# Substitutions in a minibinder against 5'-nucleotidase SurE

The target was SurE, a 5'-nucleotidase from Gammaproteobacteria. Its binding site consisted mostly of loops, with hydrophobic side chains scattered among aspartates and arginines.

Target sequence: MKPFQRILLTNDDGIDAPGLKVAEVIAAELAEEVWVVAPEHDQSGVGQSISLHSPLRVYHHGERRYAVSGTPADCVLFAMTEWLEETPPDLVLSGVNCGANLSDSVMYSGTVGAVLAAAHLGLPGVALSQAFLDRDAINYAPVSELAAGLIRQLWERHTEHCCWNLNFPDLPLARIKGNRITRQVPGSIRRARLVAGRDGRNLSYHWLTFERDPDSIDHPQSDVVALRDGRVSVMPLRPSRCDDDLADALWQKGEW

Starting binder: SVIVIPLTKEEWRAVVEEVRNREDIEILYQEDNDAVPFRLGNILGTLYRDKETGEKYLILERR

The predicted pose of the binder on its target:
Amino acid sequence: MKPFQRILLTNDDGIDAPGLKVAEVIAAELAEEVWVVAPEHDQSGVGQSISLHSPLRVYHHGERRYAVSGTPADCVLFAMTEWLEETPPDLVLSGVNCGANLSDSVMYSGTVGAVLAAAHLGLPGVALSQAFLDRDAINYAPVSELAAGLIRQLWERHTEHCCWNLNFPDLPLARIKGNRITRQVPGSIRRARLVAGRDGRNLSYHWLTFERDPDSIDHPQSDVVALRDGRVSVMPLRPSRCDDDLADALWQKGEW
Amino acid sequence: SVIVIPLTKEEWRAVVEEVRNREDIEILYQEDNDAVPFRLGNILGTLYRDKETGEKYLILERR
Repeated sequence: MKPFQRILLTNDDGIDAPGLKVAEVIAAELAEEVWVVAPEHDQSGVGQSISLHSPLRVYHHGERRYAVSGTPADCVLFAMTEWLEETPPDLVLSGVNCGANLSDSVMYSGTVGAVLAAAHLGLPGVALSQAFLDRDAINYAPVSELAAGLIRQLWERHTEHCCWNLNFPDLPLARIKGNRITRQVPGSIRRARLVAGRDGRNLSYHWLTFERDPDSIDHPQSDVVALRDGRVSVMPLRPSRCDDDLADALWQKGEW
Repeated sequence: SVIVIPLTKEEWRAVVEEVRNREDIEILYQEDNDAVPFRLGNILGTLYRDKETGEKYLILERR
């Protein structure tokens, strides 16, 4: 028996990404009806951004399948507004991202950004990411085999607005030791770097990249360490950036 | 010291499979990185793919 009537599926890699096809199979196992609404083009690094100063264009790719000229968050907002307001999805699914979304990278992830947009609309959401050893030959077997069952388990324990960031290690299934509830522990990105170059017209350009050090993180509850230990990282998300504890403490001291 | 070993496509595939399957290797995953570090005892290895050329290297450093 499928736990959901309807899933809205998006990603940040775009409508034609191989990971989206993997997620469609997962979604079909979990829901009677699947809506695929994904960016027309790769939207890596966009976080939760939305398009307020350019129009969104929609391209029909088939029954309940659309590409949008925007970000993953744009896709969620557009789909809810145009098609799904009266028949909302039971779950927003974002992925499968080509590469992990862990630690410091979570804030820049469009995969996660879509789930946070869903949370803003009062919808539960799950972000799916597949870590890899070889960018040219991504092994989606861990997420393909494990994600649906894990999502069923999380649904049984869900709260009204619970959202999840799931990361799967690139290991044979026999070496995956189970799941771990994790925290986002910062420190995987040491610093930003620029790689300079010149194009064929001798004009200067730069690539933004990051110097990374995930090995420096040793917190036992961290998402990074979970993957290092051969486990699926199960990280609960919330959209709030407010430090409630500090705000409460300052409020108790009165006006400043 | 650092050893840099350029790999053919076939050698790369074999090394990736070996890293994936060895229980004494700890893979230090990184998001959207063309460099995937791993630890084998006192050796820090890196599966490195040059973004511009697609050329592939195994980088080894004894700690």

The binder had 63 residues, so any higher residue number belongs to the target, and every substitution was made in the binder. All structures and binding outcomes here were predicted by computer, not measured.

## R20E and E26Y

R20E with E26Y presumably made the binder far inferior to the starting design. R20, on the binder's helix, had formed a salt bridge with D170 and rested against L133, L171 and P172, while E26 lay against R228. The variant could not be placed reliably on the target. Glutamate may have repelled D170, though the tyrosine's effect was not separated.

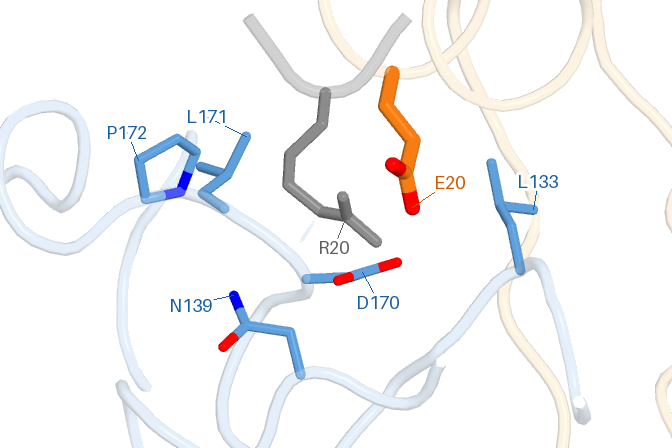
R20E is shown near target L133, D170 and P172, with the old side chain gray, the new one orange and target residues blue. Dashes in these pictures mark polar contacts in a single prediction; the text goes by what most predictions agree on, which may be fewer bonds.

## D32T and L47D

With D32T and L47D, predicted affinity fell far below that of the start. D32 had no stable contact, and threonine only grazed F132 and R212. L47 had packed against the target's L133, a contact aspartate lost, and W12's hydrogen bond to D134 also disappeared. Putting a charge beside a leucine was plausibly costly.

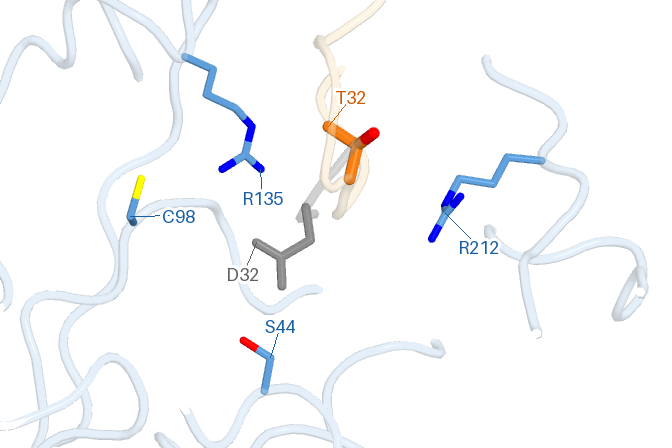
D32T is shown with target S44, C98, R135 and R212.

## R20I and E26D

The R20I, E26D variant was modelled as a much worse binder than the start, and it had no dependable bound structure. Isoleucine could not reproduce R20's salt bridge to D170, suggesting that hydrophobic bulk was not enough there, although shortening E26 may also have mattered.

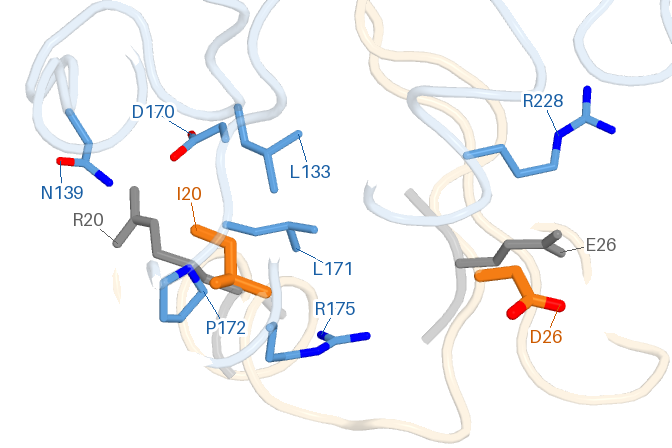
R20I and E26D are shown with target L133, D170, R175 and R228.

## V16W and R22E

The binding outlook for V16W with R22E was likely strongly negative relative to the start. V16 had nestled against L133 and D134, and R22's backbone had hydrogen-bonded to R175. No trustworthy complex emerged, so crowding by tryptophan and disturbance of the loop by charge reversal remained guesses.

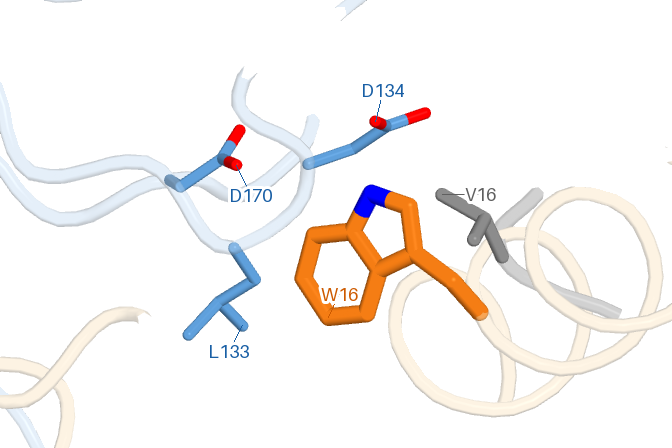
V16W is shown with target L133, D134 and D170.

## E23S and I27V

E23S and I27V, placed in the starting design, were predicted to be unfavorable to binding. Both loop positions kept their contacts, 23 brushing R175 and 27 leaning on L133, so these did not explain the decline. Nearby packing shifted, with V19 leaving L133 and Y29 exchanging A131 for R212.

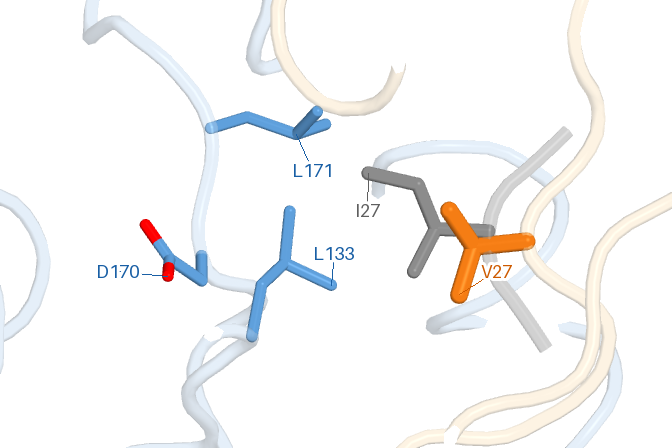
I27V is shown with target L133, D170 and L171.

## W12F and E26Q

W12F with E26Q presumably made the binder superior to the start. On the helix, phenylalanine gave up tryptophan's hydrogen bond to D134 but still packed there. In the loop, glutamine stayed against R228 while removing a negative charge near D229. That relief may have helped, though neither substitution was tested alone. Both were carried forward.

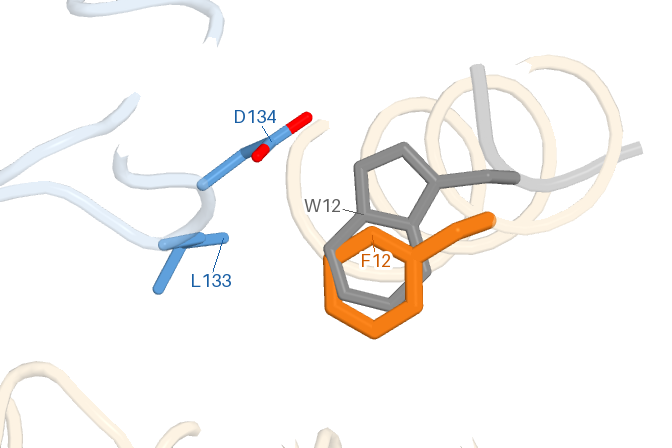
W12F is shown with target L133 and D134.

## N21D and E52A

With N21D and E52A, computed affinity decreased relative to the best design so far. Position 21, at the helix's end, only skimmed P172 and R175 before and after. Alanine removed the hydrogen bond from loop residue E52 to W207, the more visible possible cause.

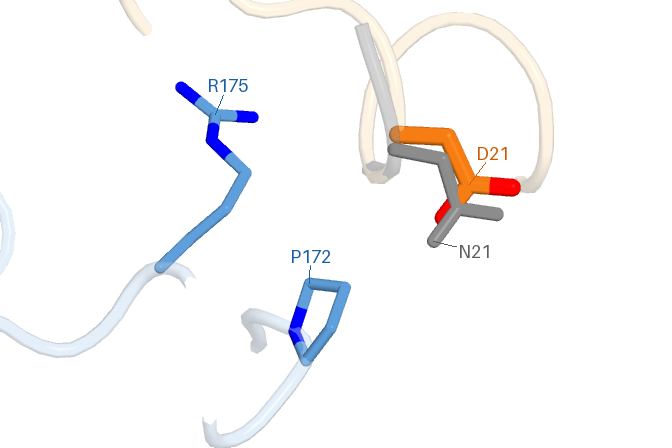
N21D is shown with target P172 and R175.

## R22L and Y29F

The R22L, Y29F variant was predicted to bind far worse than the best design so far. In that design, R22 bonded to R175 through its backbone, and Y29 merely grazed V224. These modest loop contacts did not explain why the variant lacked a reliable placement.

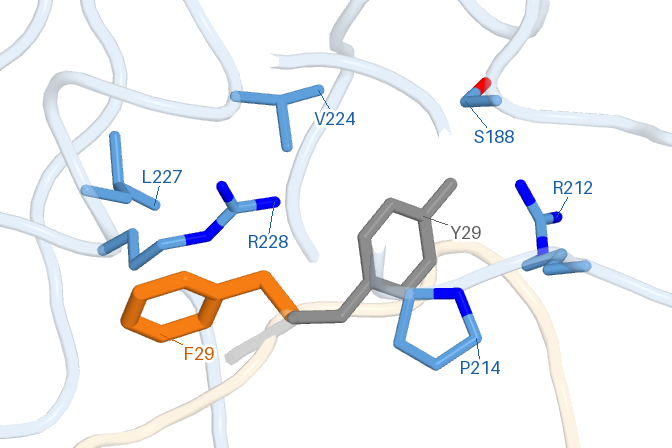
Y29F is overlaid on the earlier design's pose, with target V224, L227 and R228.

## R39L and K56N

For R39L with K56N, the binding outlook was likely negative against the best design so far. Both strand residues lost salt bridges, R39 to D215 and K56 to D134 and D136. Neutral side chains probably suited these acidic patches less, and gains elsewhere, including a bridge from binder R63 to D215, did not compensate.

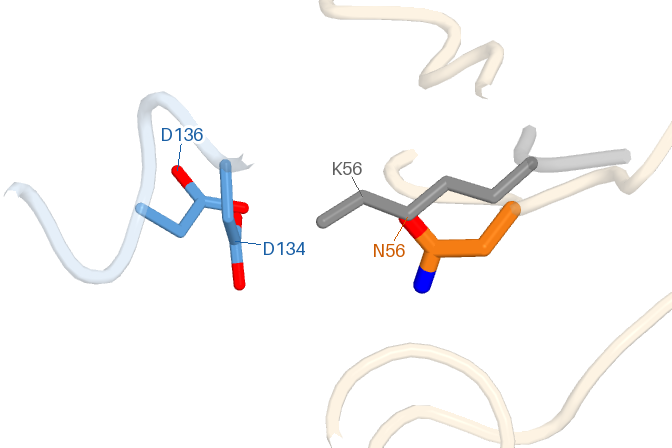
K56N is shown with target D134 and D136.

## R22N and E31D

In the predictions, R22N and E31D seemed highly unfavorable to binding when added to the best design so far. E31 had hydrogen-bonded to S105 and S188 and paired with R212. Aspartate, one carbon shorter, might not reach these partners. However, no credible complex was obtained, and R22, whose backbone bonded to R175, had changed too.

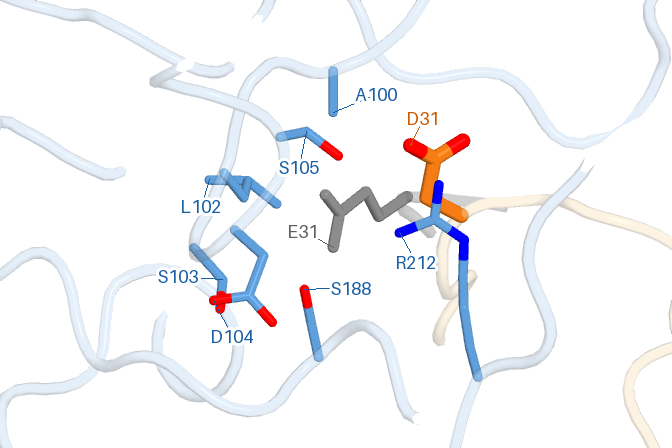
E31D is overlaid on the earlier design's pose, with target S105, S188 and R212.

## Q30R and E52Q

Q30R with E52Q presumably left the binder on par with the best design so far. Q30 had no lasting contact, whereas arginine lay against R212 despite their shared charge. Position 52 lost its hydrogen bond to W207, and binder R63 gained a salt bridge to D215. Gains and losses may have cancelled.

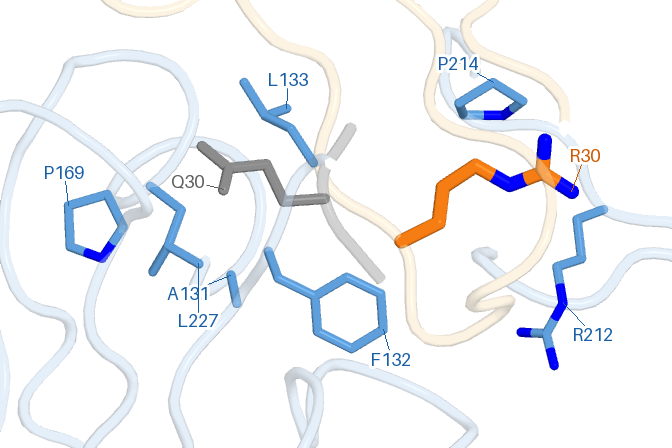
Q30R is shown with target A131, R212 and P214.

## E23Y and V36M

With E23Y and V36M, expected affinity dropped far below that of the best design so far. E23 had only brushed R175, while V36 packed against L133 from a strand. The longer methionine may have fitted poorly there, but without a reliable bound structure neither substitution could be blamed.

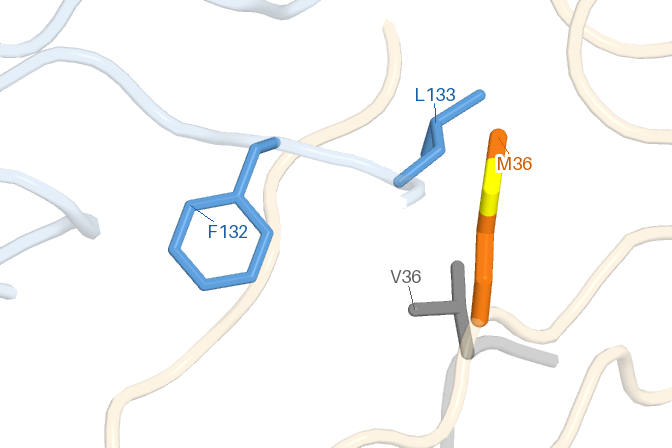
V36M is overlaid on the earlier design's pose, with target F132 and L133.

## Q30T and R49Q

The Q30T, R49Q variant was modelled as a better binder than the best design so far. Threonine gave loop position 30 new packing against S188 and P214. Strand residue R49 had held its positive charge near R135. Glutamine kept that packing, added contact with D134, and hydrogen-bonded to the backbone of L133 and R135. Trading repulsion for hydrogen bonds plausibly helped, as may the new loop packing. Both substitutions were carried forward.

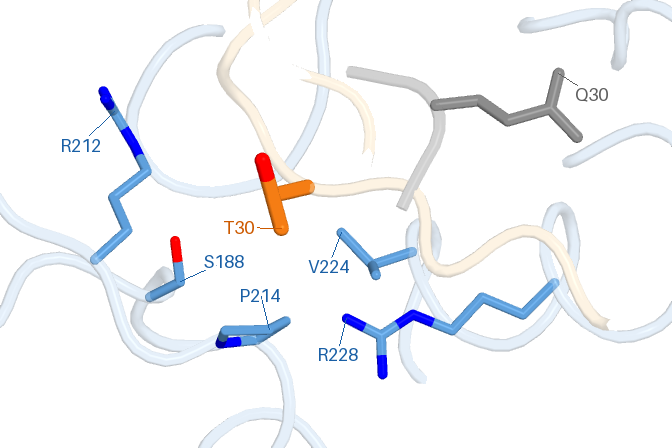
Q30T is shown with target S188, R212 and P214, with the old binder overlaid on the new pose.

## P37Q and Q49V

The binding outlook for P37Q with Q49V was likely strongly negative against the new best design so far. P37 had packed against P214, which glutamine scarcely reached. Valine at 49 still touched R135, but its nonpolar side chain could not hydrogen-bond to the target's backbone. Either loss could have contributed.

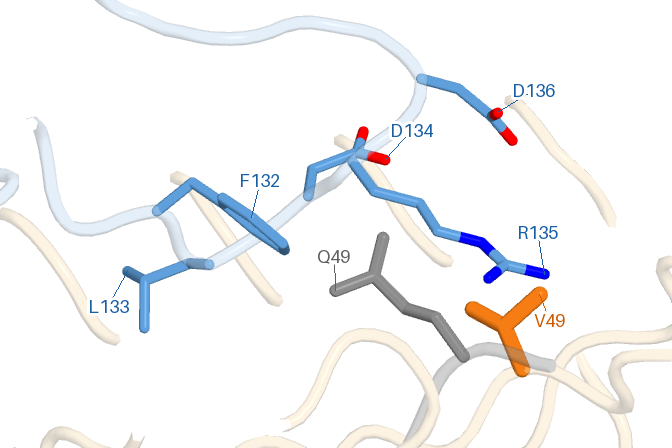
Q49V is shown with target L133, D134 and R135.

## I27P and K56Y

Added to the best design so far, I27P and K56Y were computed to be unfavorable to binding. Proline still met L133, though it may have constrained the loop. Tyrosine replaced K56's salt bridges to D134 and D136 with a hydrogen bond to D136, again suggesting that this patch preferred a positive charge.

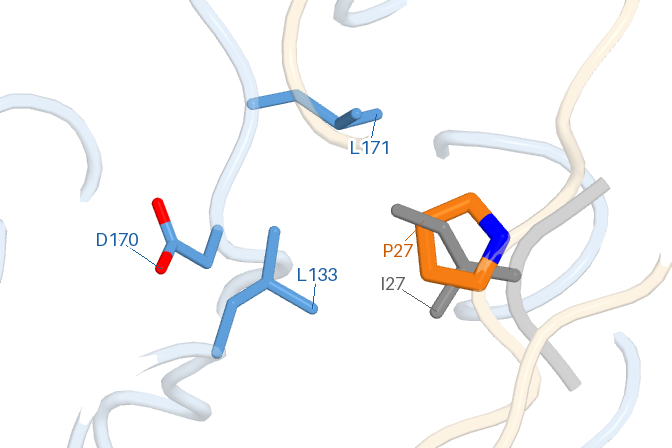
I27P is shown with target L133, D170 and L171.

## E23D and E31A

E23D with E31A presumably made the binder inferior to the best design so far. D23 turned a glancing contact with R175 into a salt bridge. Alanine at 31 touched L102 but gave up glutamate's hydrogen bonds to S188 and salt bridge to R212, a loss that probably outweighed the gain.

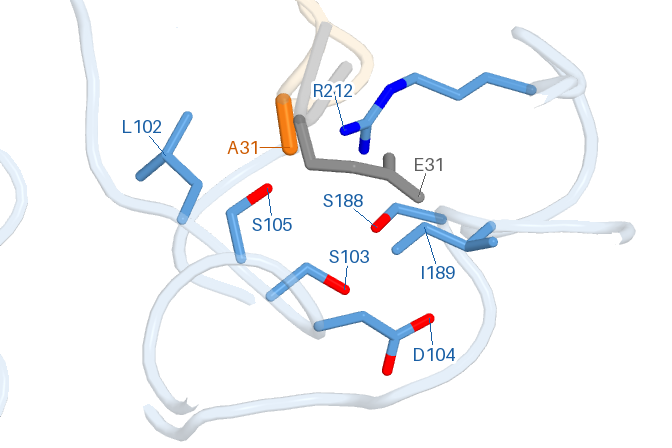
E31A is shown with target L102, S105, S188 and R212.

## E31Y and D34Y

With E31Y and D34Y, predicted affinity decreased relative to the best design so far. The tyrosines lay against R212 and R135, respectively, where the acidic loop residues had formed salt bridges. Position 31 also lost its hydrogen bonds. Aromatic packing appeared to be a poor replacement for charge pairing.

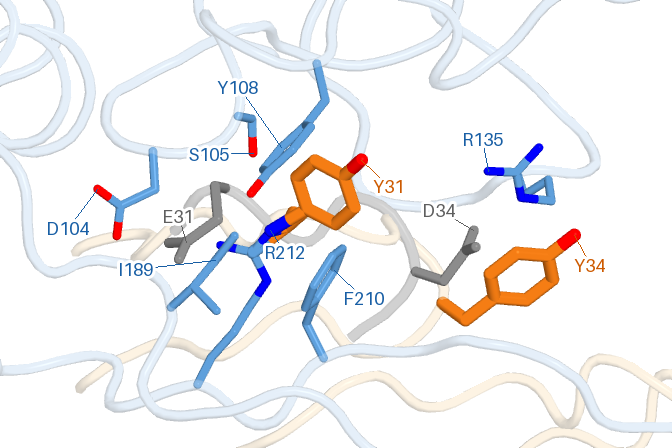
E31Y and D34Y are shown with target S105, R135 and R212.

## The final design and what the target favored

The best design overall carried W12F, E26Q, Q30T and R49Q. It had a confidently modelled interface and was predicted to bind far better than the start.

Final binder: SVIVIPLTKEEFRAVVEEVRNREDIQILYTEDNDAVPFRLGNILGTLYQDKETGEKYLILERR

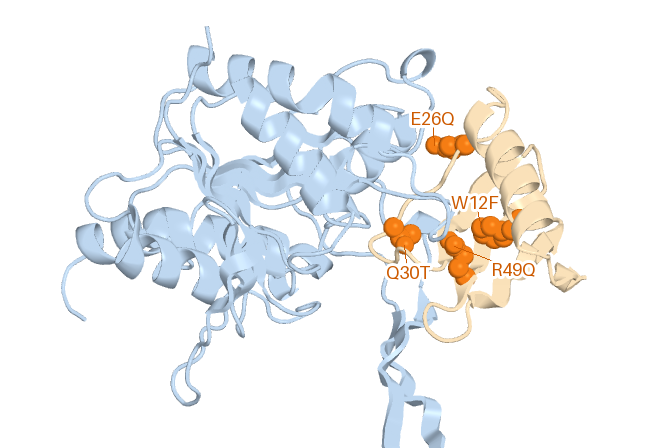
The final complex is shown with the target pale blue, the binder pale orange and side chains that differ from the start as orange spheres.

Because substitutions came in pairs, preferences at single positions remained inferences. The predictions favored aliphatic side chains at binder positions 16, 27, 36 and 47, gathered around the target's L133. Beyond that cluster they favored complementary charges: R20 facing D170, R39 facing D215, K56 facing D134 and D136, and D34 facing R135. At 31, glutamate reached both S188 and R212, and every variant replacing it fared worse.

Neutral side chains were favored where like charges had met, with glutamine at 26 and 49, accompanied by phenylalanine at 12 and threonine at 30. The predictions argued against adding charge or bulk around L133, removing those salt bridges, or losing Q49's hydrogen bonds to the target's backbone. They also favored keeping R22, although its backbone contact did not reveal why.